# A nanobody against an XRE family regulator

A valine at the end of a helix, just before a glycine-containing loop, marks this site on an XRE family transcriptional regulator from Bacilli. All structures and binding effects described here are calculated, not measured.

Target, possibly a single domain: MLRITLAAARVNVGMKQEEAAEALSAILGEKVTRQKVAYYEQHPDDTPIKFANAFSKIYNISRDNIFFNCESTLSYTIKNRREVS

Starting nanobody: QVQLVESGGGSVQAGGSLRLSCAASGQISYARVFGWFRQAPGKEREGVAALAQILGSTYYADSVKGRFTVSLDNAKNTVYLQMNSLKPEDTALYYCAARNFSRSGYLDASRYSYWGQGTQVTVSA

Backbone model:
């Protein structure tokens, strides 16, 4: 099974970021801005589990088929940020 | 893209019942709003009923409250409109429509992106 980016999952169901934010707000019972959706799309490794589950639900796709935080990806990103040259 | 196909239309006498079905396919999302709209000859299209899937809530035009019920079968991706106590003024072409979730405009046709071809309902006196 192919894995896709979080943004691709949203586009595959025909949703704009602001529409996804409204749907997430409804599921989570808290305000979710379009900017928050954009942030997780650019930094999937920072996506909390509650958001990953909510994204999976609204996009009707298993978490296993979306690239999110994995420990090896997060570790690699932290390493690279620390290197100066 | 979402495809919508209505069925279940027909002719009944006043006081009768019909159940319309709308099979949804394509890009399925849990964050859809489904609506039923109708248009009688010479009149504007009007909202009849809507279901916000993510909220599990339903909305009805005043003219059909207590007589019509909208529902969704998630397993079949099929939306239903149960129409009871039908009146001649319910005669119209009935459309199924879908849009992405937002918290308002549930019966506003201009907010809907995907439309079926319609199914005719005729209620004789």
């Amino acid at each position: 099974m192919l894995r896709i980016t979080l943004a691709a999952a949203r586009v595959n169901v025909g949703m704009k970021q602001e529409e996804a934010a409204e749907a997430l707000s409804a599921i989570l019972g808290e305000k979710v801005t379009r900017q928050k959706v954009a942030y997780y799309e650019q930094h999937p490794d920072d996506t909390p589990i509650k958001f990953a589950n909510a994204f999976s639900k609204i996009y009707n796709i298993s978490r296993d088929n979306i690239f999110f935080n994995c420990e090896s990806t997060l570790s690699y990103t932290i390493k690279n940020r620390r290197e100066v040259s | 893209q979402v495809q919508l196909v209505e069925s279940g239309g027909g002719s009944v006498q006043a006081g009768g019942s019909l159940r319309l079905s709308c099979a949804a396919s394509g890009q399925i999302s849990y964050a859809r709003v489904f609506g039923w709209f109708r248009q009688a000859p010479g009149k504007e299209r009007e909202g009849v009923a809507a279901l916000a899937q993510i909220l599990g809530s339903t909305y009805y035009a005043d003219s059909v409250k207590g007589r019509f019920t909208v529902s969704l079968d998630n397993a079949k991706n099929t939306v239903y409109l149960q129409m009871n106590s039908l009146k001649p003024e319910d005669t119209a072409l009935y459309y199924c429509a879908a849009r992405n979730f937002s918290r308002s405009g549930y019966l506003d046709a201009s907010r809907y992106s995907y439309w079926g071809q319609g199914t005719q309902v005729t209620v004789s006196a």

Numbering is sequential along each chain, with no antibody scheme. Each round makes replacements in the parent sequence, the best design so far. Replaced residues belong to the binder, and the residues they touch belong to the target.

## CDR3 and CDR1 around target Val13

Problem 1. CDR3 Asn100 hydrogen-bonds to Glu19 and the Gly14 backbone; Ser110 has no steady contact. How does Asn100Trp + Ser110Glu compare with the parent sequence?

Solution. It outperforms the parent in predicted affinity and is carried forward. Trp100 keeps the Gly14 bond and lies against Val13, Gly14, Met15 and Glu19, while Glu110 stays unengaged. The broad ring probably outweighs the lost Glu19 bond and contacts lost by binder Ala31, Arg32 and Arg103, though neither replacement is tested alone.

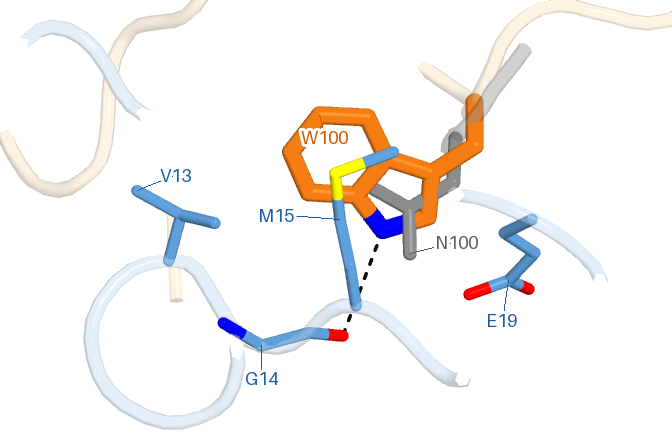
Asn100Trp beside Val13, Gly14, Met15 and Glu19, with the old side chain gray, the new one orange and target residues blue. Here and below, any dashes link polar atoms that lie close in one sampled model; the text counts only contacts that most of the models share.

Problem 2. CDR1 Ser29 hydrogen-bonds to the Ile58 backbone; CDR3 Arg111 has no lasting contact. Does Ser29Thr + Arg111Lys enhance binding?

Solution. No, it greatly reduces predicted binding. Thr29 only grazes Val13, Lys111 is unengaged, and binder Gln27 loses Asn12. CDR1 appears displaced, but the contacts cannot say which replacement is responsible.

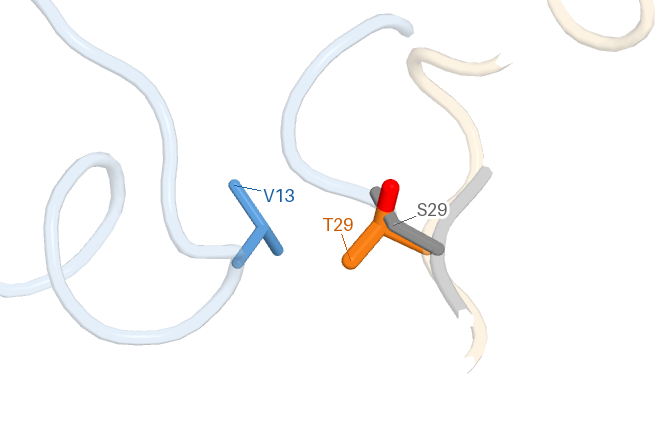
Ser29Thr near Val13, with the old binder overlaid on the new pose.

Problem 3. CDR1 Tyr30 rests on Ile27 and Lys57; Trp100 covers Val13 through Met15 and Glu19. What is the effect of Tyr30Ile + Trp100His?

Solution. Strongly negative, by prediction. No reliable bound structure emerges. Both side chains shrink, probably sacrificing buried surface.

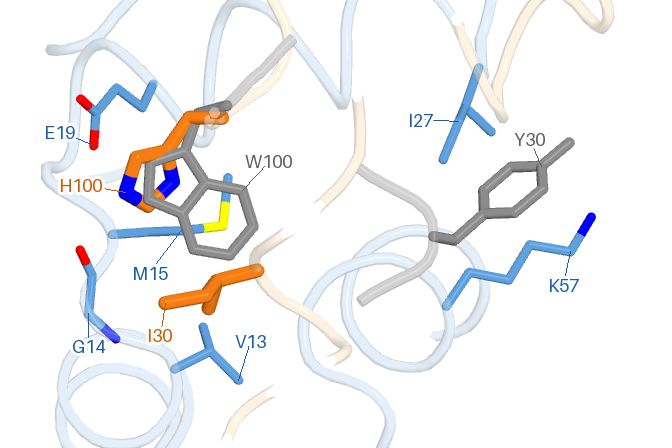
Trp100His + Tyr30Ile overlaid on the earlier pose, with Val13, Met15, Ile27 and Lys57.

## The helix faces and their flanking loops

Problem 4. Tyr30 meets Ile27 and Lys57; CDR3 Phe101 meets Glu22 and Ala26. How does Tyr30Phe + Phe101Trp compare?

Solution. It falls far short in predicted affinity, and its placement is uncertain. The tyrosine hydroxyl may matter, or tryptophan may crowd the helix.

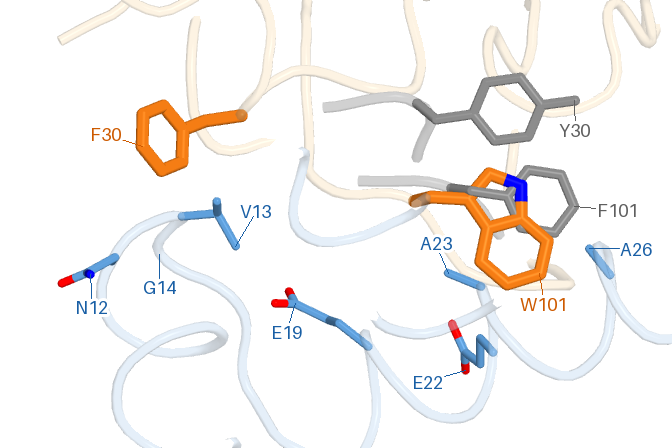
Phe101Trp + Tyr30Phe with Glu19, Glu22, Ala23 and Ala26.

Problem 5. Ser29 bonds to Ile58; CDR2 Ile54 sits against Ala23, Ala26 and Ile27. Does Ser29Gly + Ile54Thr enhance binding?

Solution. No, predicted binding drops sharply, with no dependable pose. Glycine may loosen CDR1, and threonine brings a hydroxyl to a nonpolar patch.

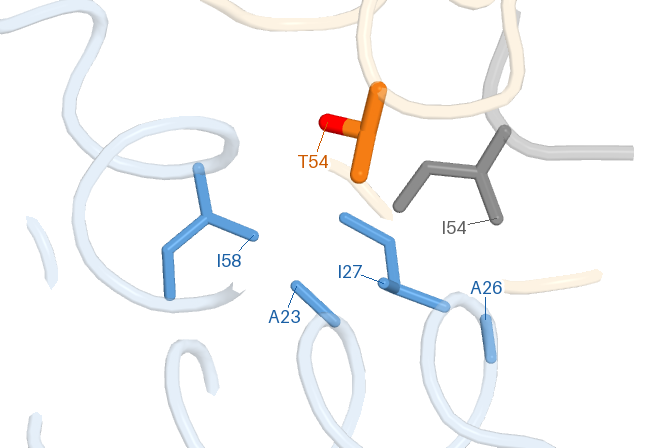
Ile54Thr beside Ala23, Ala26, Ile27 and Ile58.

Problem 6. Tyr30 touches Ile27 and Lys57; Trp100 bonds to Gly14. What is the effect of Tyr30Phe + Trp100Phe?

Solution. The computed effect is strongly negative, and the complex is poorly defined. Both positions stay aromatic, so ring size or the lost polar groups may matter.

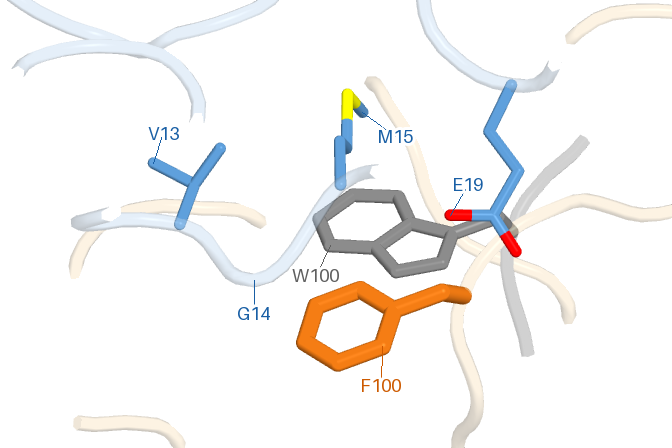
Trp100Phe beside Val13, Gly14, Met15 and Glu19.

Problem 7. With the same two rings on Ile27 and the Gly14 loop, how does Tyr30Gln + Trp100Asn compare?

Solution. It falls well below the parent in modelled affinity, without a trustworthy pose. Asn100 is compatible with the starting interface, which casts suspicion on Gln30, though giving up tryptophan probably costs too.

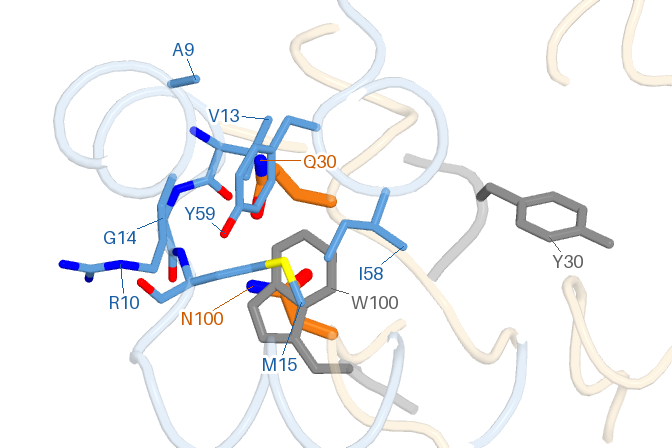
Trp100Asn + Tyr30Gln overlaid on the earlier pose, with Val13, Gly14, Met15 and Ile58.

Problem 8. Ser29 bonds to Ile58; CDR3 Ser102 brushes Glu22. Does Ser29Gly + Ser102Thr enhance binding?

Solution. No, predicted binding is much weaker. Thr102 settles against Glu22, but Gly29 loses the Ile58 bond and only skims Asn60. That lost anchor is the likelier cause.

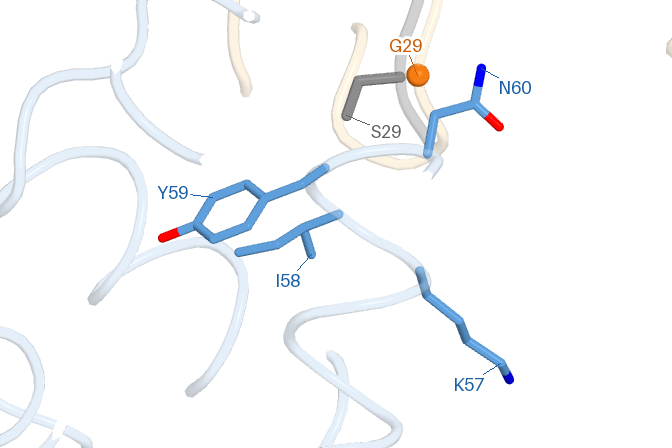
Ser29Gly beside Lys57, Ile58, Tyr59 and Asn60.

Problem 9. Ser29 bonds to Ile58; CDR3 Ala109 has no steady contact. What is the effect of Ser29Thr + Ala109Pro?

Solution. Positive, by prediction, and this becomes the parent sequence. Thr29 keeps the bond and nestles among Val13, Ile58, Tyr59 and Asn60, although binder Gln27 stops resting on Asn12. The extra methyl plausibly fills space, while Pro109, still unengaged, may stiffen CDR3. Threonine also appears in round 2, so its benefit evidently depends on the accompanying replacement.

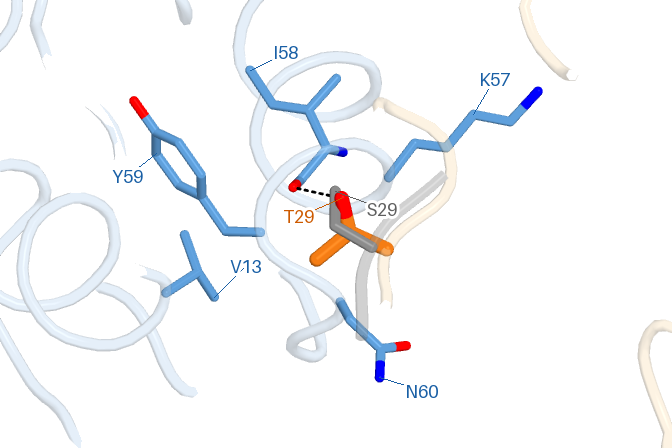
Ser29Thr beside Val13, Ile58, Tyr59 and Asn60.

## CDR1 and its neighbours from Asn12 to Asn60

Problem 10. CDR1 Gln27 leans on Val13, and Tyr30 on Ile27 and Lys57. How does Gln27Ile + Tyr30Arg compare?

Solution. It trails badly in predicted affinity, and no convincing complex forms. Arginine may be unwelcome near the positively charged target Lys57, though isoleucine could share the blame.

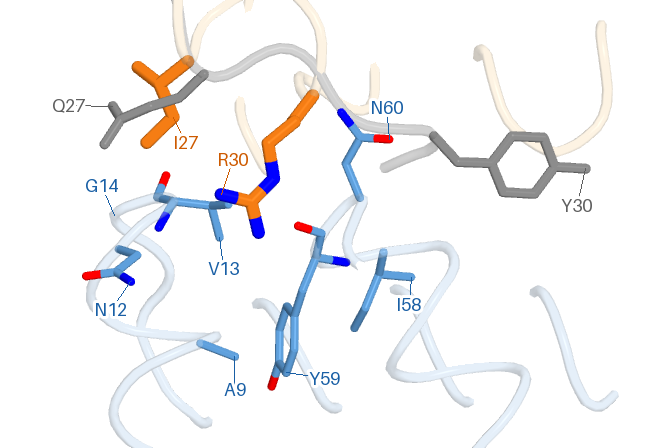
Tyr30Arg + Gln27Ile overlaid on the earlier pose, with Asn12, Val13, Ile58 and Asn60.

Problem 11. Thr29 fits between Val13 and Ile58; Trp100 bonds to Gly14. Does Thr29Ser + Trp100Phe enhance binding?

Solution. No, expected binding falls steeply, and the pose is unreliable. Serine works in earlier parents, so suspicion falls more on phenylalanine, whose smaller ring has no NH to donate a hydrogen bond.

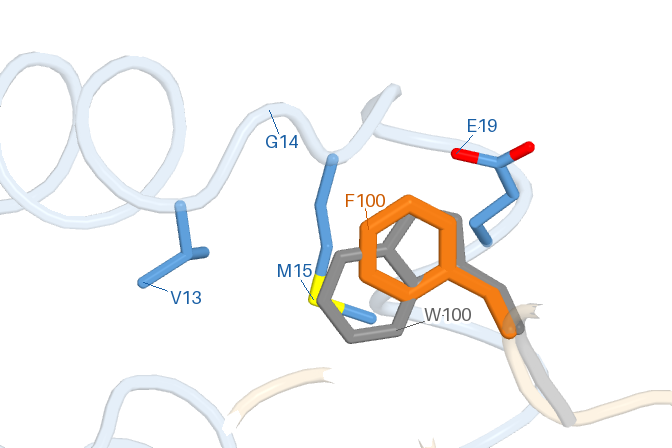
Trp100Phe overlaid on the earlier pose, with Val13, Gly14, Met15 and Glu19.

Problem 12. Gln27 touches Val13; Tyr30 touches Ile27 and Lys57. What is the effect of Gln27His + Tyr30Ser?

Solution. Negative, in the prediction. His27 keeps Val13 and bonds to the Asn12 backbone, while Ser30 bonds to the Lys57 backbone. The new hydrogen bonds apparently cannot repay the lost aromatic packing.

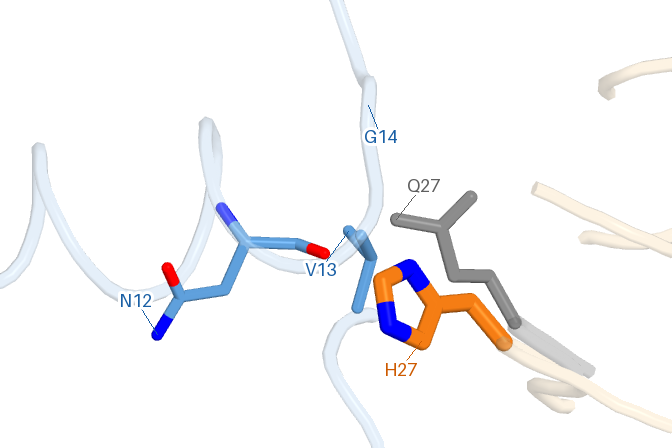
Gln27His beside Asn12, Val13 and Gly14.

Problem 13. CDR1 Arg32 grazes Val13; Trp100 covers the Gly14 loop. How does Arg32Phe + Trp100Phe compare?

Solution. It falls far short in computed affinity, with no settled placement. Phe100 has now fared poorly with three different partners, which implicates it without clearing Phe32.

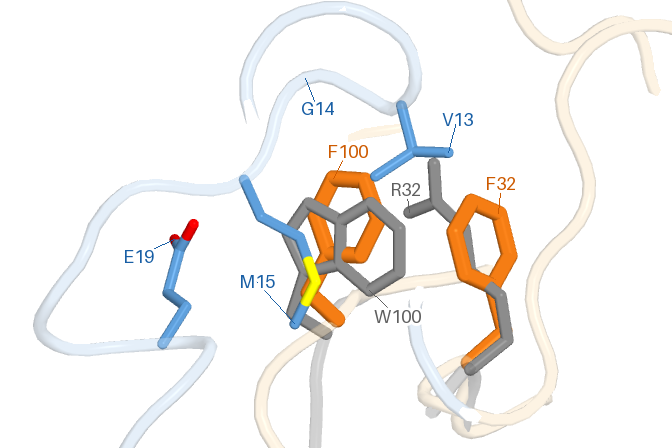
Trp100Phe + Arg32Phe overlaid on the earlier pose, with Val13, Gly14, Met15 and Glu19.

Problem 14. CDR1 Ile28 lightly touches Asn60, as Arg32 does Val13. Does Ile28Phe + Arg32Trp enhance binding?

Solution. No, it greatly reduces predicted binding. The Phe28 backbone bonds to Asn60, and Trp32 finds no steady partner. These contacts do not explain the loss; bulky rings might distort CDR1.

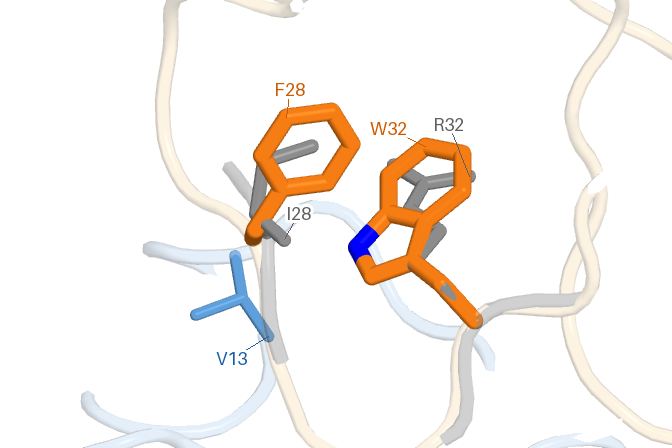
Ile28Phe + Arg32Trp near Val13.

Problem 15. Thr29 bonds to Ile58; Ile54 covers Ala23, Ala26 and Ile27. What is the effect of Thr29Gly + Ile54Thr?

Solution. Strongly negative, as modelled, and the binder cannot be placed reliably. As in round 5, trimming both side chains probably weakens two separate footholds.

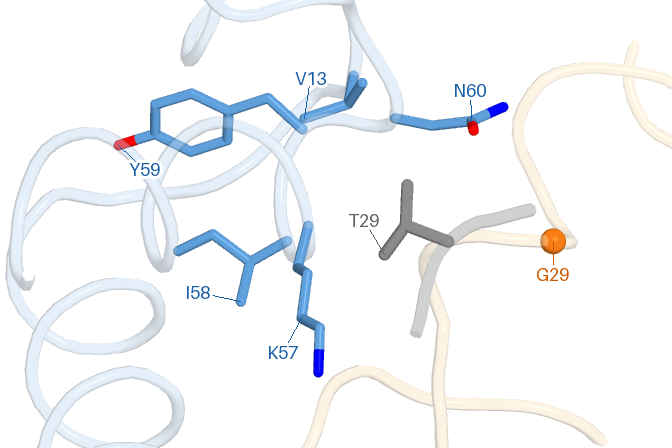
Thr29Gly overlaid on the earlier pose, with Val13, Ile58, Tyr59 and Asn60.

Problem 16. Ile28 skims Asn60; Thr29 contacts Val13 and Ile58 through Asn60. How does Ile28Lys + Thr29Met compare?

Solution. It lags far behind in predicted affinity. Lys28 is unengaged, Met29 retains only Val13, and binder Gln27, Ala31 and Trp100 each lose a contact. Methionine, long and lacking a hydroxyl, probably unseats the loop.

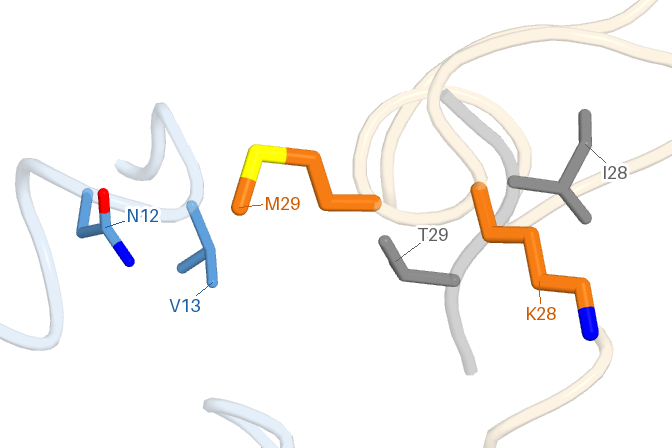
Thr29Met + Ile28Lys near Asn12 and Val13, with the old binder overlaid on the new pose.

## The Ala26 patch and the Gly14 loop

Problem 17. Tyr30 and Ile54 both rest on target Ile27. Does Tyr30Asp + Ile54Trp enhance binding?

Solution. No, predicted binding is far weaker, with no credible pose. Aspartate puts charge beside a nonpolar residue, and tryptophan may be too large for the patch.

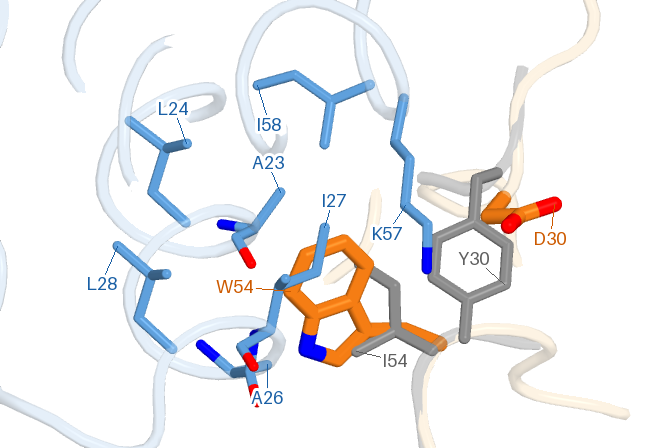
Ile54Trp + Tyr30Asp overlaid on the earlier pose, with Ala23, Ala26, Ile27 and Lys57.

Problem 18. Arg32 brushes Val13; CDR3 Ser113 has no lasting contact. What is the effect of Arg32Leu + Ser113Lys?

Solution. The predicted effect is positive, and both replacements enter the parent sequence. Leu32 makes no steady contact, while Lys113 hydrogen-bonds to the Gly14 backbone. Lysine's reach plausibly helps, although removing arginine may contribute.

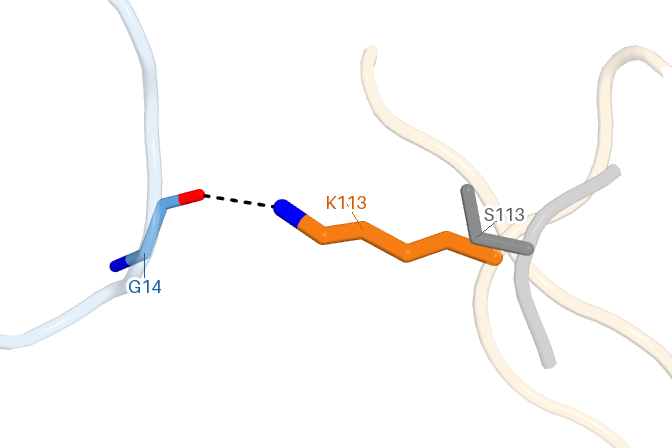
Ser113Lys beside Gly14.

Problem 19. CDR2 Leu55 just reaches Ala26; CDR3 Tyr114 just reaches Val13. How does Leu55Phe + Tyr114Phe compare?

Solution. It falls short of the parent in predicted affinity. Phe55 lies against Ala26, but Phe114 loses Val13. These small shifts do not clearly explain the decline.

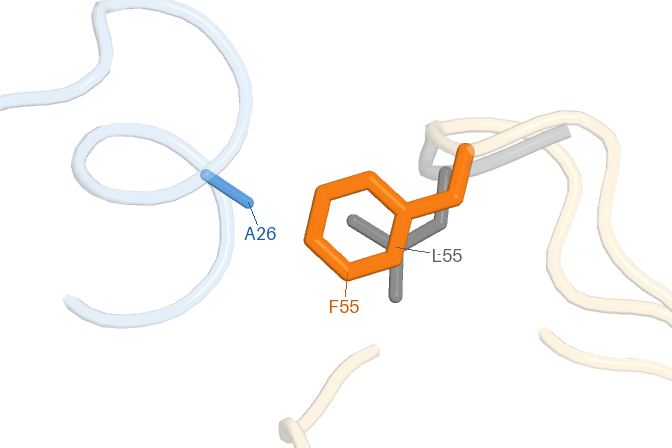
Leu55Phe beside Ala26.

## What this target wants from a binder

The best design comes from round 18 and carries Ser29Thr + Arg32Leu + Asn100Trp + Ala109Pro + Ser110Glu + Ser113Lys. Its modelled interface is well defined, and its predicted binding is far better than the start's.

Final nanobody: QVQLVESGGGSVQAGGSLRLSCAASGQITYALVFGWFRQAPGKEREGVAALAQILGSTYYADSVKGRFTVSLDNAKNTVYLQMNSLKPEDTALYYCAARWFSRSGYLDPERYKYWGQGTQVTVSA

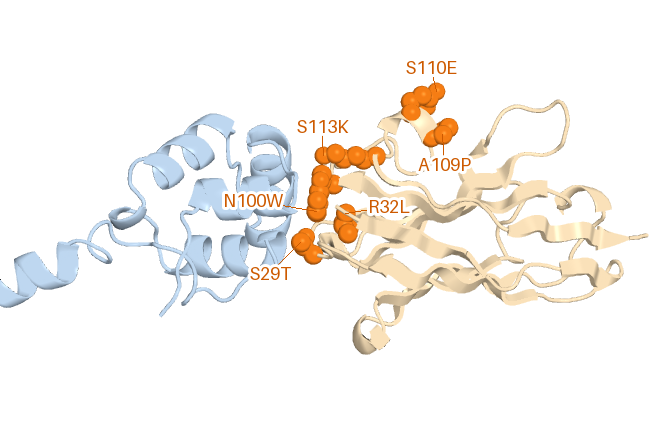
The final complex, with the target pale blue, the binder pale orange and side chains that differ from the start as orange spheres.

The predictions favor nonpolar packing combined with hydrogen bonds to the target backbone. Around target Val13, Gly14 and Met15, they favor tryptophan at binder position 100 and a long donor, lysine, at 113. Between Val13 and Ile58, position 29 suits a small hydroxyl-bearing side chain, with threonine preferred in the right context. Binder Tyr30 covers target Ile27 and Lys57, Ile54 supplies a medium aliphatic group for Ala23, Ala26 and Ile27, and Phe101 lies over Glu22 and Ala26.

The predictions disfavor glycine or methionine at 29, smaller rings at 100, threonine or tryptophan at 54, and every tested substitute for Tyr30. Because all replacements come in pairs, these preferences are inferences, firmest where several rounds agree.